Student: The target is a DUF3567 family protein from Betaproteobacteria: MNLVYVSPQYQVVEYAGERGGFELINRQLGVGTYLRGEMADKFRRSLSDVFQEEPTEELVDEFLGNFDELMRQPAVFH

The starting binder is a nanobody: EVQLVESGGGTVQPGGSLRLSCEVSGTIRKIIVSGWDRQAPGKQRELVATINAVGITRYADSVKGRFAISRDKDKNTVYLEMNNLKPEDTAVYYCDVLYISSDPLPARLSWGQGTQVTVSS

Backbone model:
Amino acid sequence: MNLVYVSPQYQVVEYAGERGGFELINRQLGVGTYLRGEMADKFRRSLSDVFQEEPTEELVDEFLGNFDELMRQPAVFH
Amino acid sequence: EVQLVESGGGTVQPGGSLRLSCEVSGTIRKIIVSGWDRQAPGKQRELVATINAVGITRYADSVKGRFAISRDKDKNTVYLEMNNLKPEDTAVYYCDVLYISSDPLPARLSWGQGTQVTVSS
């Protein structure tokens, strides 16, 4: 697993292999979601675009906030 | 459940302009990424432009400075403004979106049927 991003509000972890994808965590609520397959591929590209020009924490958190309604499963391994 | 309706294609002379539209309707809570791909006869499908939920855009090198992607959040519509069109821009243009459904299902991908753009003298 690879910790891609962390802020006070969010955490993003990338997993390799057959079950590869991204775990998105709302740290303040202790919930998350997992993106795989084509969704993970699109997410990776879009997150890369956000990172291209030295992004602020505010910009990255704004992007991740668009996934808040998906982050509804109890999170583990914060 | 989600429908993409593409419009604005057509035939123009070199140097001309077109504006493509992609109206996204259905059970959508949020569009995460929107974009346009194109495919010319005998060539592989290529990325033209994307815009994400925070407004950051990406363009293929071949269209930078000539094309502009935008979206209207109130209408869930994605636009591609194409200026200074060249014969090399001739292709079928496809709209695509990554979105979050209003149903409890997770995020999804959808594609349009495509609209033809032809640039010829």

How does it sit?

Tutor: All structures and binding effects here are computed, not measured. Numbering is sequential along each chain and follows no antibody scheme.

The nanobody covers a mostly helical surface. In CDR1, Arg29 forms a salt bridge with target Glu69, Lys30 hydrogen-bonds to target Asn66, and Ile32 rests on target Asn66 and Phe67. In CDR2, Val54 meets target Leu59, Glu62 and Phe63, Asn52 hydrogen-bonds to target Ser46, and Arg58 pairs with target Asp49. In CDR3, Asp96 pairs with target Lys42, while Leu98, Ile100 and Leu109 together cover target Glu38, Met39, Lys42 and Leu70. This is our initial baseline.

Student: What happens with I32W/I100F/A107M?

Tutor: Ile32 contacts target Asn66 and Phe67, Ile100 contacts target Leu70, and Ala107 grazes target Met39 and Leu70. The variant ranks far lower and has no reliable pose. Three larger side chains may crowd the interface, but their effects cannot be separated.

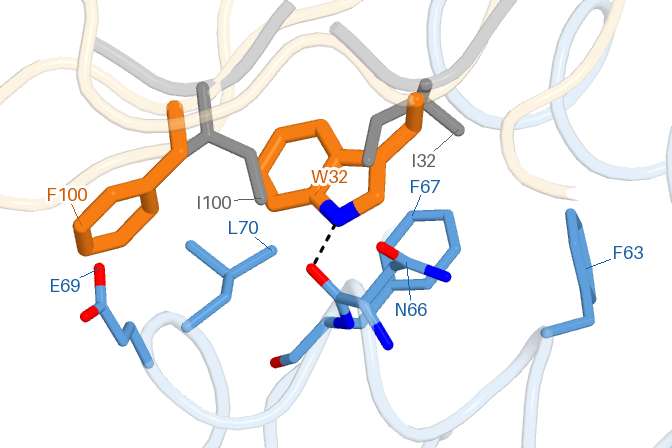
I32W and I100F near target Asn66, Phe67 and Leu70, with old side chains gray, new ones orange and target residues blue. Each close-up shows one of several predicted models, with close polar atoms joined by dashes; the text goes by what most predictions agree on, which may be fewer bonds.

Student: And R29Y/T50K/I100K?

Tutor: Arg29 pairs with target Glu69, Thr50 brushes target Asp49, and Ile100 lies against target Leu70. The predicted loss is large, and the binder's placement becomes uncertain. Removing a salt bridge and putting a charge beside leucine could both contribute.

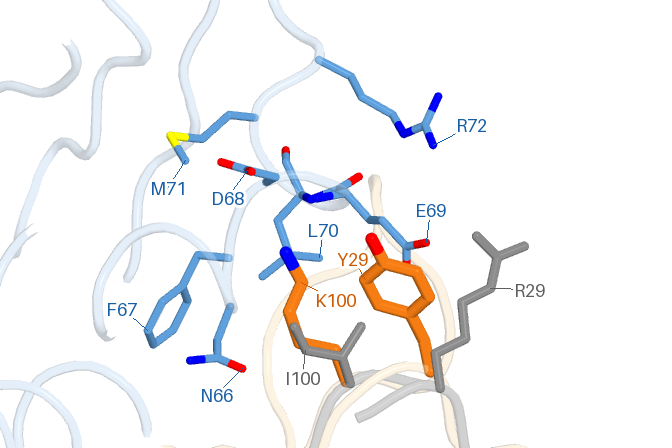
I100K and R29Y overlaid on the baseline pose, near target Glu69 and Leu70.

Student: How does V54Y/A107M fare?

Tutor: Val54 sits against target Leu59, Glu62 and Phe63, while Ala107 only just reaches target Met39 and Leu70. This variant is far inferior by the score, with no dependable pose. Tyrosine may be too bulky, though A107M, present in an earlier loss too, could be responsible.

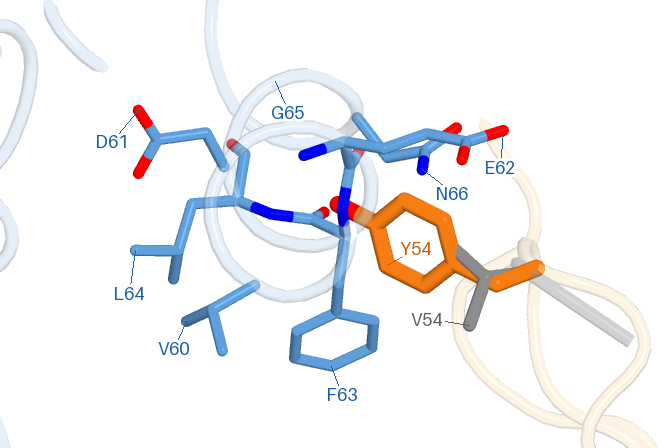
V54Y overlaid on the baseline pose, near target Glu62 and Phe63.

Student: What about V54I alone?

Tutor: It replaces the same valine on target Leu59, Glu62 and Phe63, and ranks about level, so the baseline stays. Isoleucine keeps those contacts and adds target Val50. There seems to be room for another methyl group, with little reward.

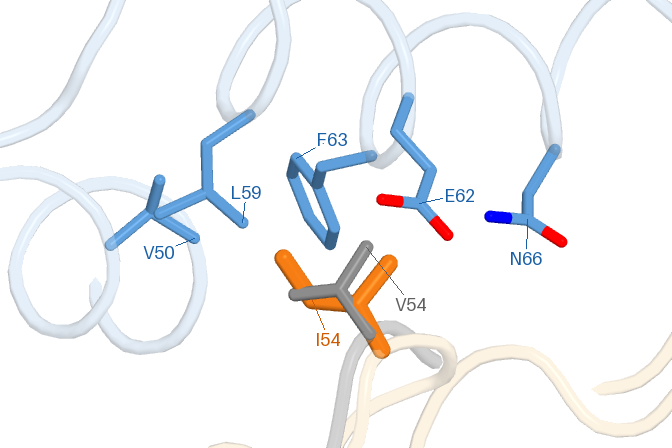
V54I among target Val50, Leu59, Glu62 and Phe63.

Student: What does I32L do?

Tutor: Ile32 leans on target Asn66 and Phe67. The change is predicted to improve binding, and this variant becomes the baseline. Leucine keeps both partners, and binder Ala107 now settles against target Leu70. Moving the side chain's branch away from the backbone may let the same nonpolar volume fit more comfortably.

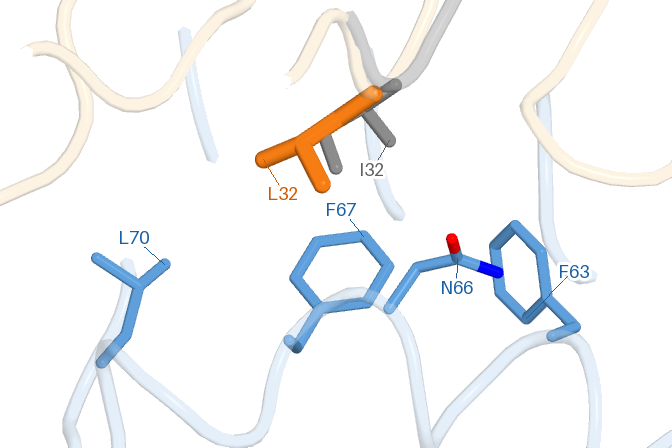
I32L beside target Phe63, Asn66, Phe67 and Leu70.

Student: With Leu32 in place, how about N52D/L105V?

Tutor: Asn52 hydrogen-bonds to target Ser46 and touches target Phe63, while Leu105 skims target Leu70 and Arg72. The variant ranks far lower, without a trustworthy pose. Aspartate loses the amide's hydrogen-bond donor and brings negative charge near target Asp49. That is a plausible cause, although L105V may share the blame.

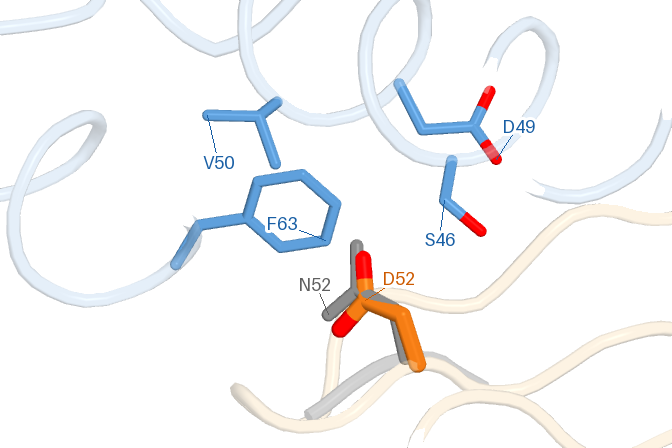
N52D near target Ser46, Asp49 and Phe63.

Student: And I56V?

Tutor: Ile56 touches target Asp49, Val50 and Glu53. Predicted binding is essentially unchanged, and the baseline stands. Valine retains Asp49 and Glu53 but gives up Val50, suggesting that this contact is dispensable.

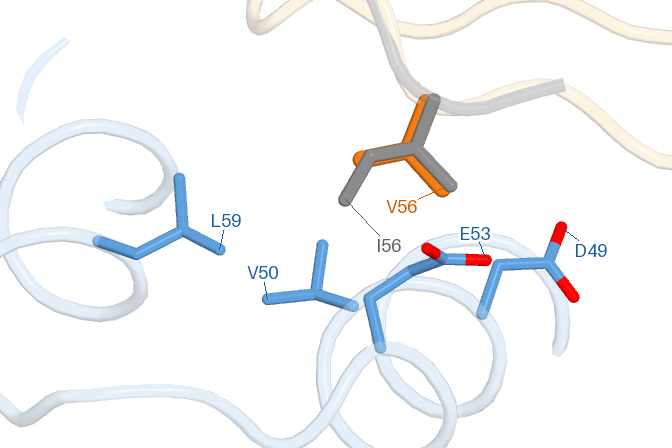
I56V beside target Asp49, Val50 and Glu53.

Student: What comes of K30W?

Tutor: Lys30 lies along target Asn66 and hydrogen-bonds to it. This single change brings a large predicted loss. Tryptophan hardly reaches Asn66, and the hydrogen bond is gone. A flexible polar side chain apparently suits this amide better than a rigid ring does.

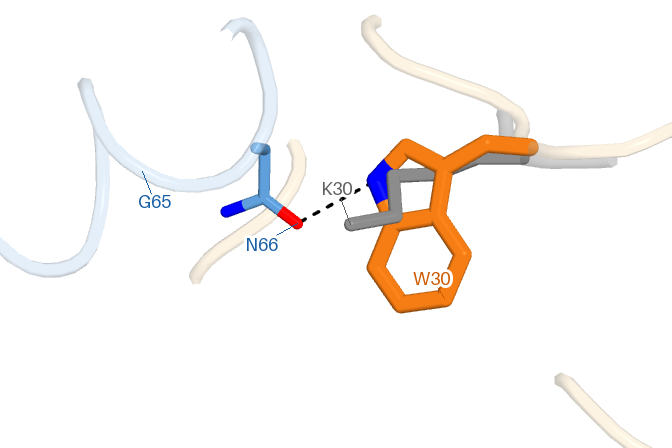
K30W near target Gly65 and Asn66.

Student: How does L109G compare?

Tutor: Leu109 rests against target Glu38 and Lys42. The variant ranks lower. Glycine makes only glancing contact with them, and binder Asn52 loses its hydrogen bond to target Ser46, although binder Leu98 gains contact with target Lys42. Leucine probably helps by covering the carbon stems of those charged residues.

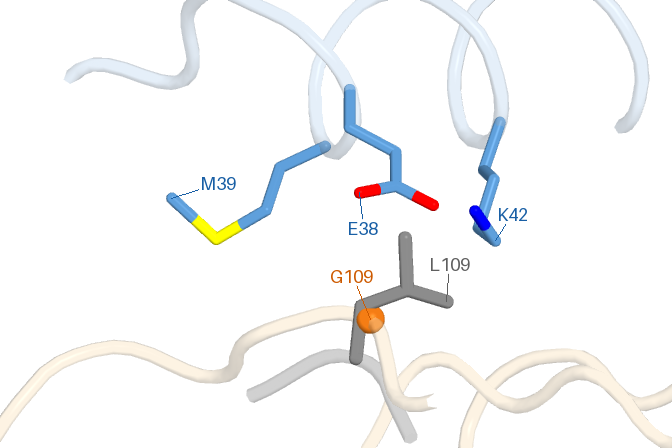
L109G beside target Glu38, Met39 and Lys42.

Student: What about V33I/R108V?

Tutor: Val33 has only faint contact with target Ser46, as does Arg108 with target Met39. The variant ranks far higher and becomes the baseline, retaining Leu32. Ile33 presses against target Lys42 and Ser46, and binder Ala107 and Leu109 both gain target Met39, while Val108 remains marginal. Isoleucine may fill a gap, and removing arginine may help CDR3 settle, but neither change is tested alone.

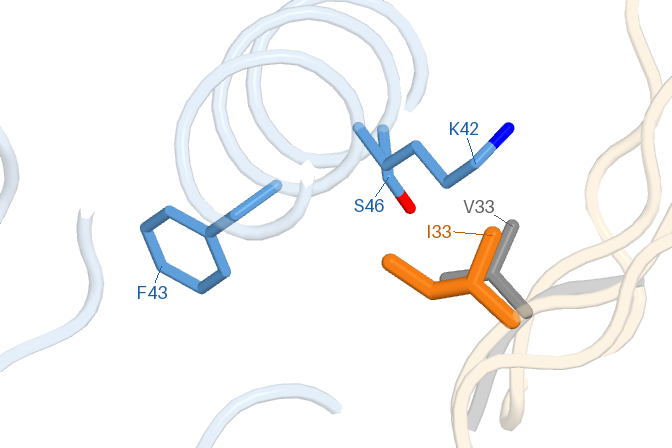
V33I beside target Lys42, Phe43 and Ser46.

Student: And V54I/I56V/P106T on that baseline?

Tutor: Val54 contacts target Leu59, Glu62 and Phe63, Ile56 contacts target Asp49, Val50 and Glu53, and Pro106 brushes target Leu70. The result is a predicted gain, so all three changes carry forward. Ile54 takes over target Val50 from position 56, and Thr106 stays peripheral. Binder Leu105 gains target Glu69, while binder Ala107 loses target Met39. V54I and I56V were each neutral earlier, so the gain might reflect their pairing, the proline's removal or the newer baseline.

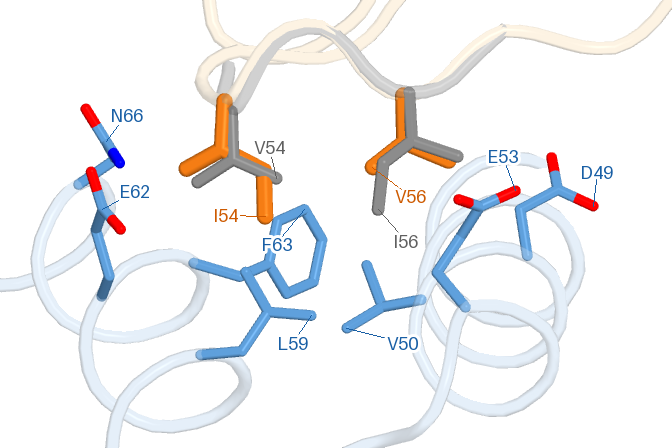
V54I and I56V near target Asp49, Val50, Glu53, Leu59 and Phe63.

Student: What does I33S/L109R do?

Tutor: Ile33 covers target Lys42 and Ser46, and Leu109 covers target Glu38, Met39 and Lys42. The pair is predicted to impair binding severely, leaving no credible pose. Both changes remove nonpolar packing around Lys42, and arginine might also repel that lysine.

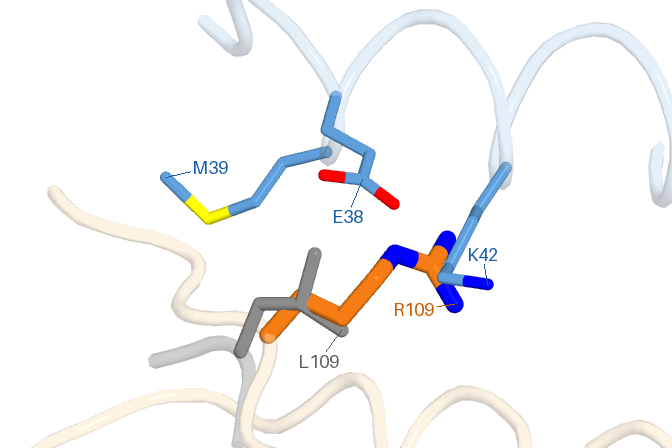
L109R overlaid on the baseline pose, near target Glu38, Met39 and Lys42.

Student: How about T50R/N52H/I100T?

Tutor: Thr50 grazes target Asp49, Asn52 engages target Ser46 and Phe63, and Ile100 meets target Leu70. The variant ranks far lower and cannot be placed reliably. Crowding in CDR2, a disrupted hydrogen bond and reduced cover for Leu70 are all possible causes.

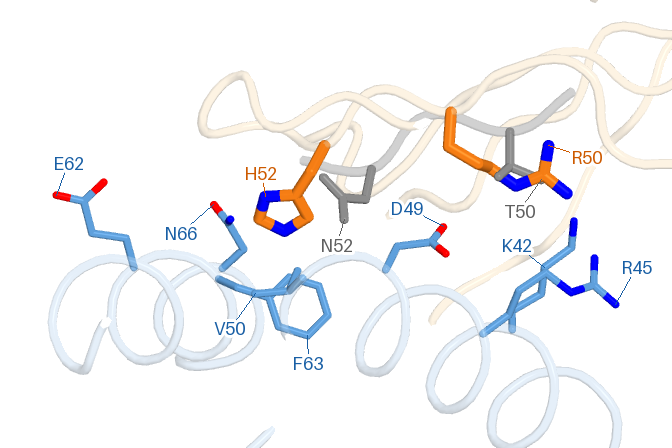
N52H and T50R near target Arg45, Asp49 and Phe63.

Student: And R58K/L98S/I100H?

Tutor: Arg58 pairs with target Asp49 while lying against the like-charged target Arg45. Leu98 touches target Met39, and Ile100 touches target Leu70. This is a large predicted loss, with an unresolved pose. Since lysine preserves the charge, the two more polar CDR3 residues are likelier culprits, though that is an inference.

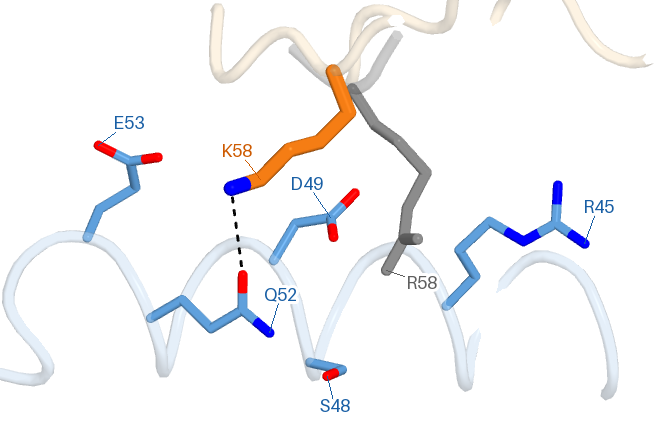
R58K near target Arg45, Ser48 and Asp49.

Student: What happens with R58H/D103L?

Tutor: Arg58 contacts target Arg45 and Asp49, whereas Asp103 has no lasting target partner. The ranking hardly moves, so the baseline stays. His58 touches both target residues and hydrogen-bonds to Arg45, Leu103 remains unengaged, and binder Ile54 loses target Val50. The new bond and reduced repulsion may offset the missing salt bridge.

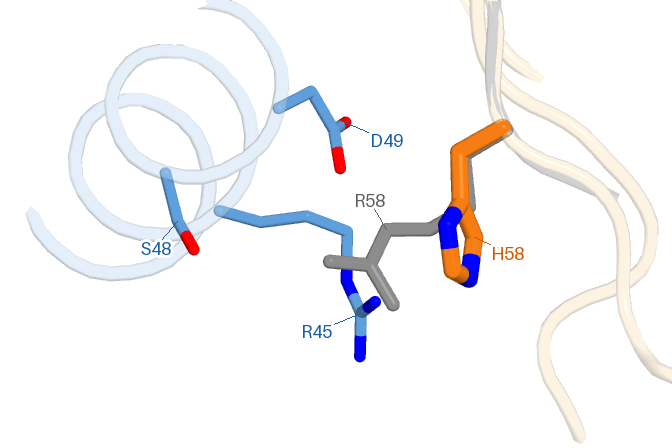
R58H beside target Arg45, Ser48 and Asp49.

Student: How does I54N fare?

Tutor: Ile54 nestles among target Val50, Leu59, Glu62 and Phe63. The variant is inferior by the score. Asparagine keeps Glu62 and Phe63 and hydrogen-bonds to the backbone of Leu59, but loses the packing against Val50 and Leu59. The polar bond apparently cannot repay the lost hydrophobic contact.

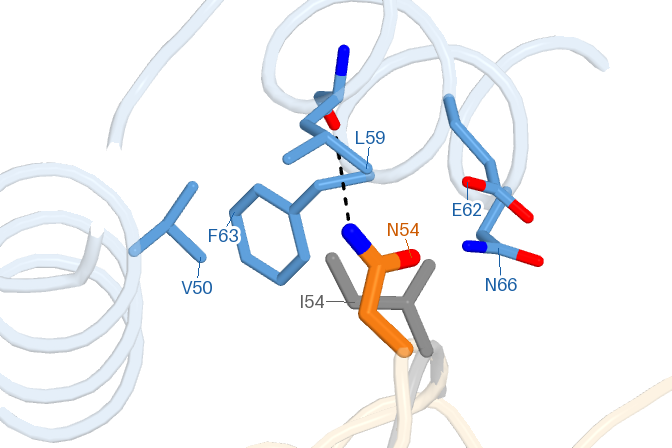
I54N among target Val50, Leu59, Glu62 and Phe63.

Student: What about R58Y?

Tutor: Arg58 has its salt bridge to target Asp49 and its contact with target Arg45. The variant roughly ties with the baseline and is not kept. Tyrosine lies against Arg45 alone, and target Val50 passes from binder Ile54 to Val56. Again, losing an attraction may be balanced by losing a repulsion.

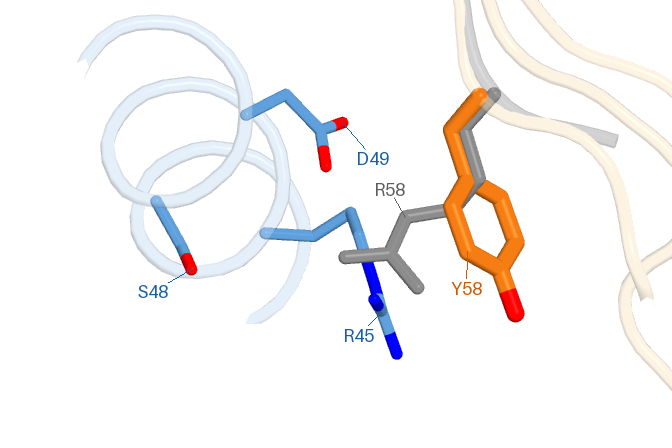
R58Y near target Arg45, Ser48 and Asp49.

Student: And A53S?

Tutor: Ala53 sits against target Asn66. There is no clear predicted gain or loss, so alanine stays. Serine preserves the contact and adds a hydrogen bond to Asn66, which perhaps only replaces bonds to water.

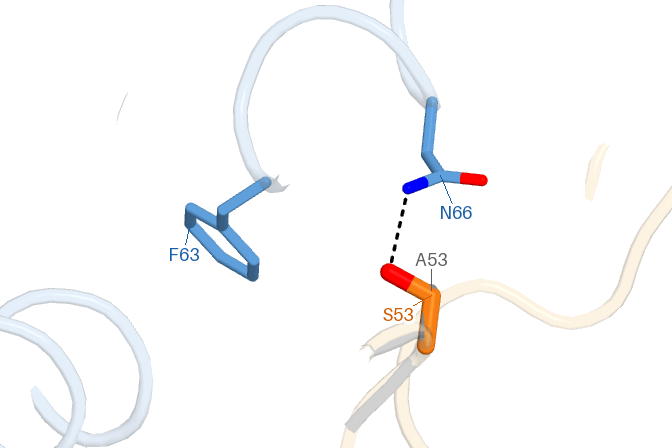
A53S beside target Phe63 and Asn66.

Student: Which design is best overall?

Tutor: The one carrying I32L/V33I/V54I/I56V/P106T/R108V, which ranks far higher than the start and has a confidently predicted interface. Its sequence is: EVQLVESGGGTVQPGGSLRLSCEVSGTIRKILISGWDRQAPGKQRELVATINAIGVTRYADSVKGRFAISRDKDKNTVYLEMNNLKPEDTAVYYCDVLYISSDPLTAVLSWGQGTQVTVSS

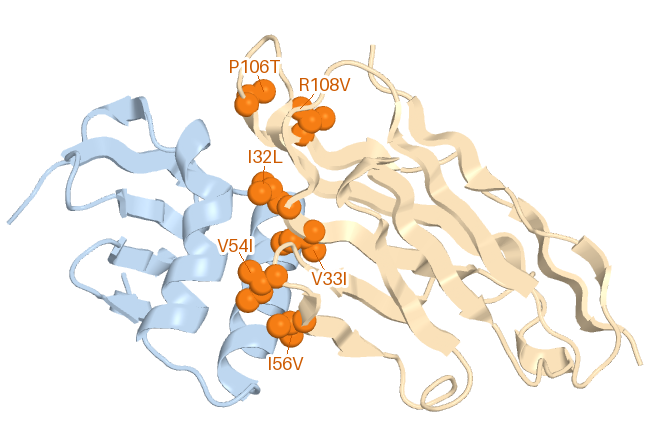
The whole final complex, with the target pale blue, the binder pale orange and side chains that differ from the start as orange spheres.

Student: So what does this target want from a binder?

Tutor: The predictions favor medium-sized aliphatic side chains fitted against its helices. On the binder, that means Leu32 against target Asn66 and Phe67, isoleucine or valine at 54 against target Leu59 and Phe63, and Leu109 across target Glu38, Met39 and Lys42. Ile33, Leu98 and Ile100 fit the same pattern, though their evidence comes from combined changes. Val56, Thr106 and Val108 likewise arrive only in favorable combinations.

Around that packing, the favored design keeps polar links from Lys30 to target Asn66, Asn52 to target Ser46, Arg29 to target Glu69, and Asp96 to target Lys42. Of these, only Lys30 is tested alone, and Asp96 is never varied. Binder position 58 tolerates histidine or tyrosine, and 53 tolerates serine.

The predictions argue against tryptophan at binder position 30, asparagine at 54 and glycine at 109. More tentatively, they disfavor large rings at 32 and 54, replacing Asn52, and polar or charged residues at 33, 98, 100 and 109. They favor preserving close nonpolar contact over trading it for an extra hydrogen bond.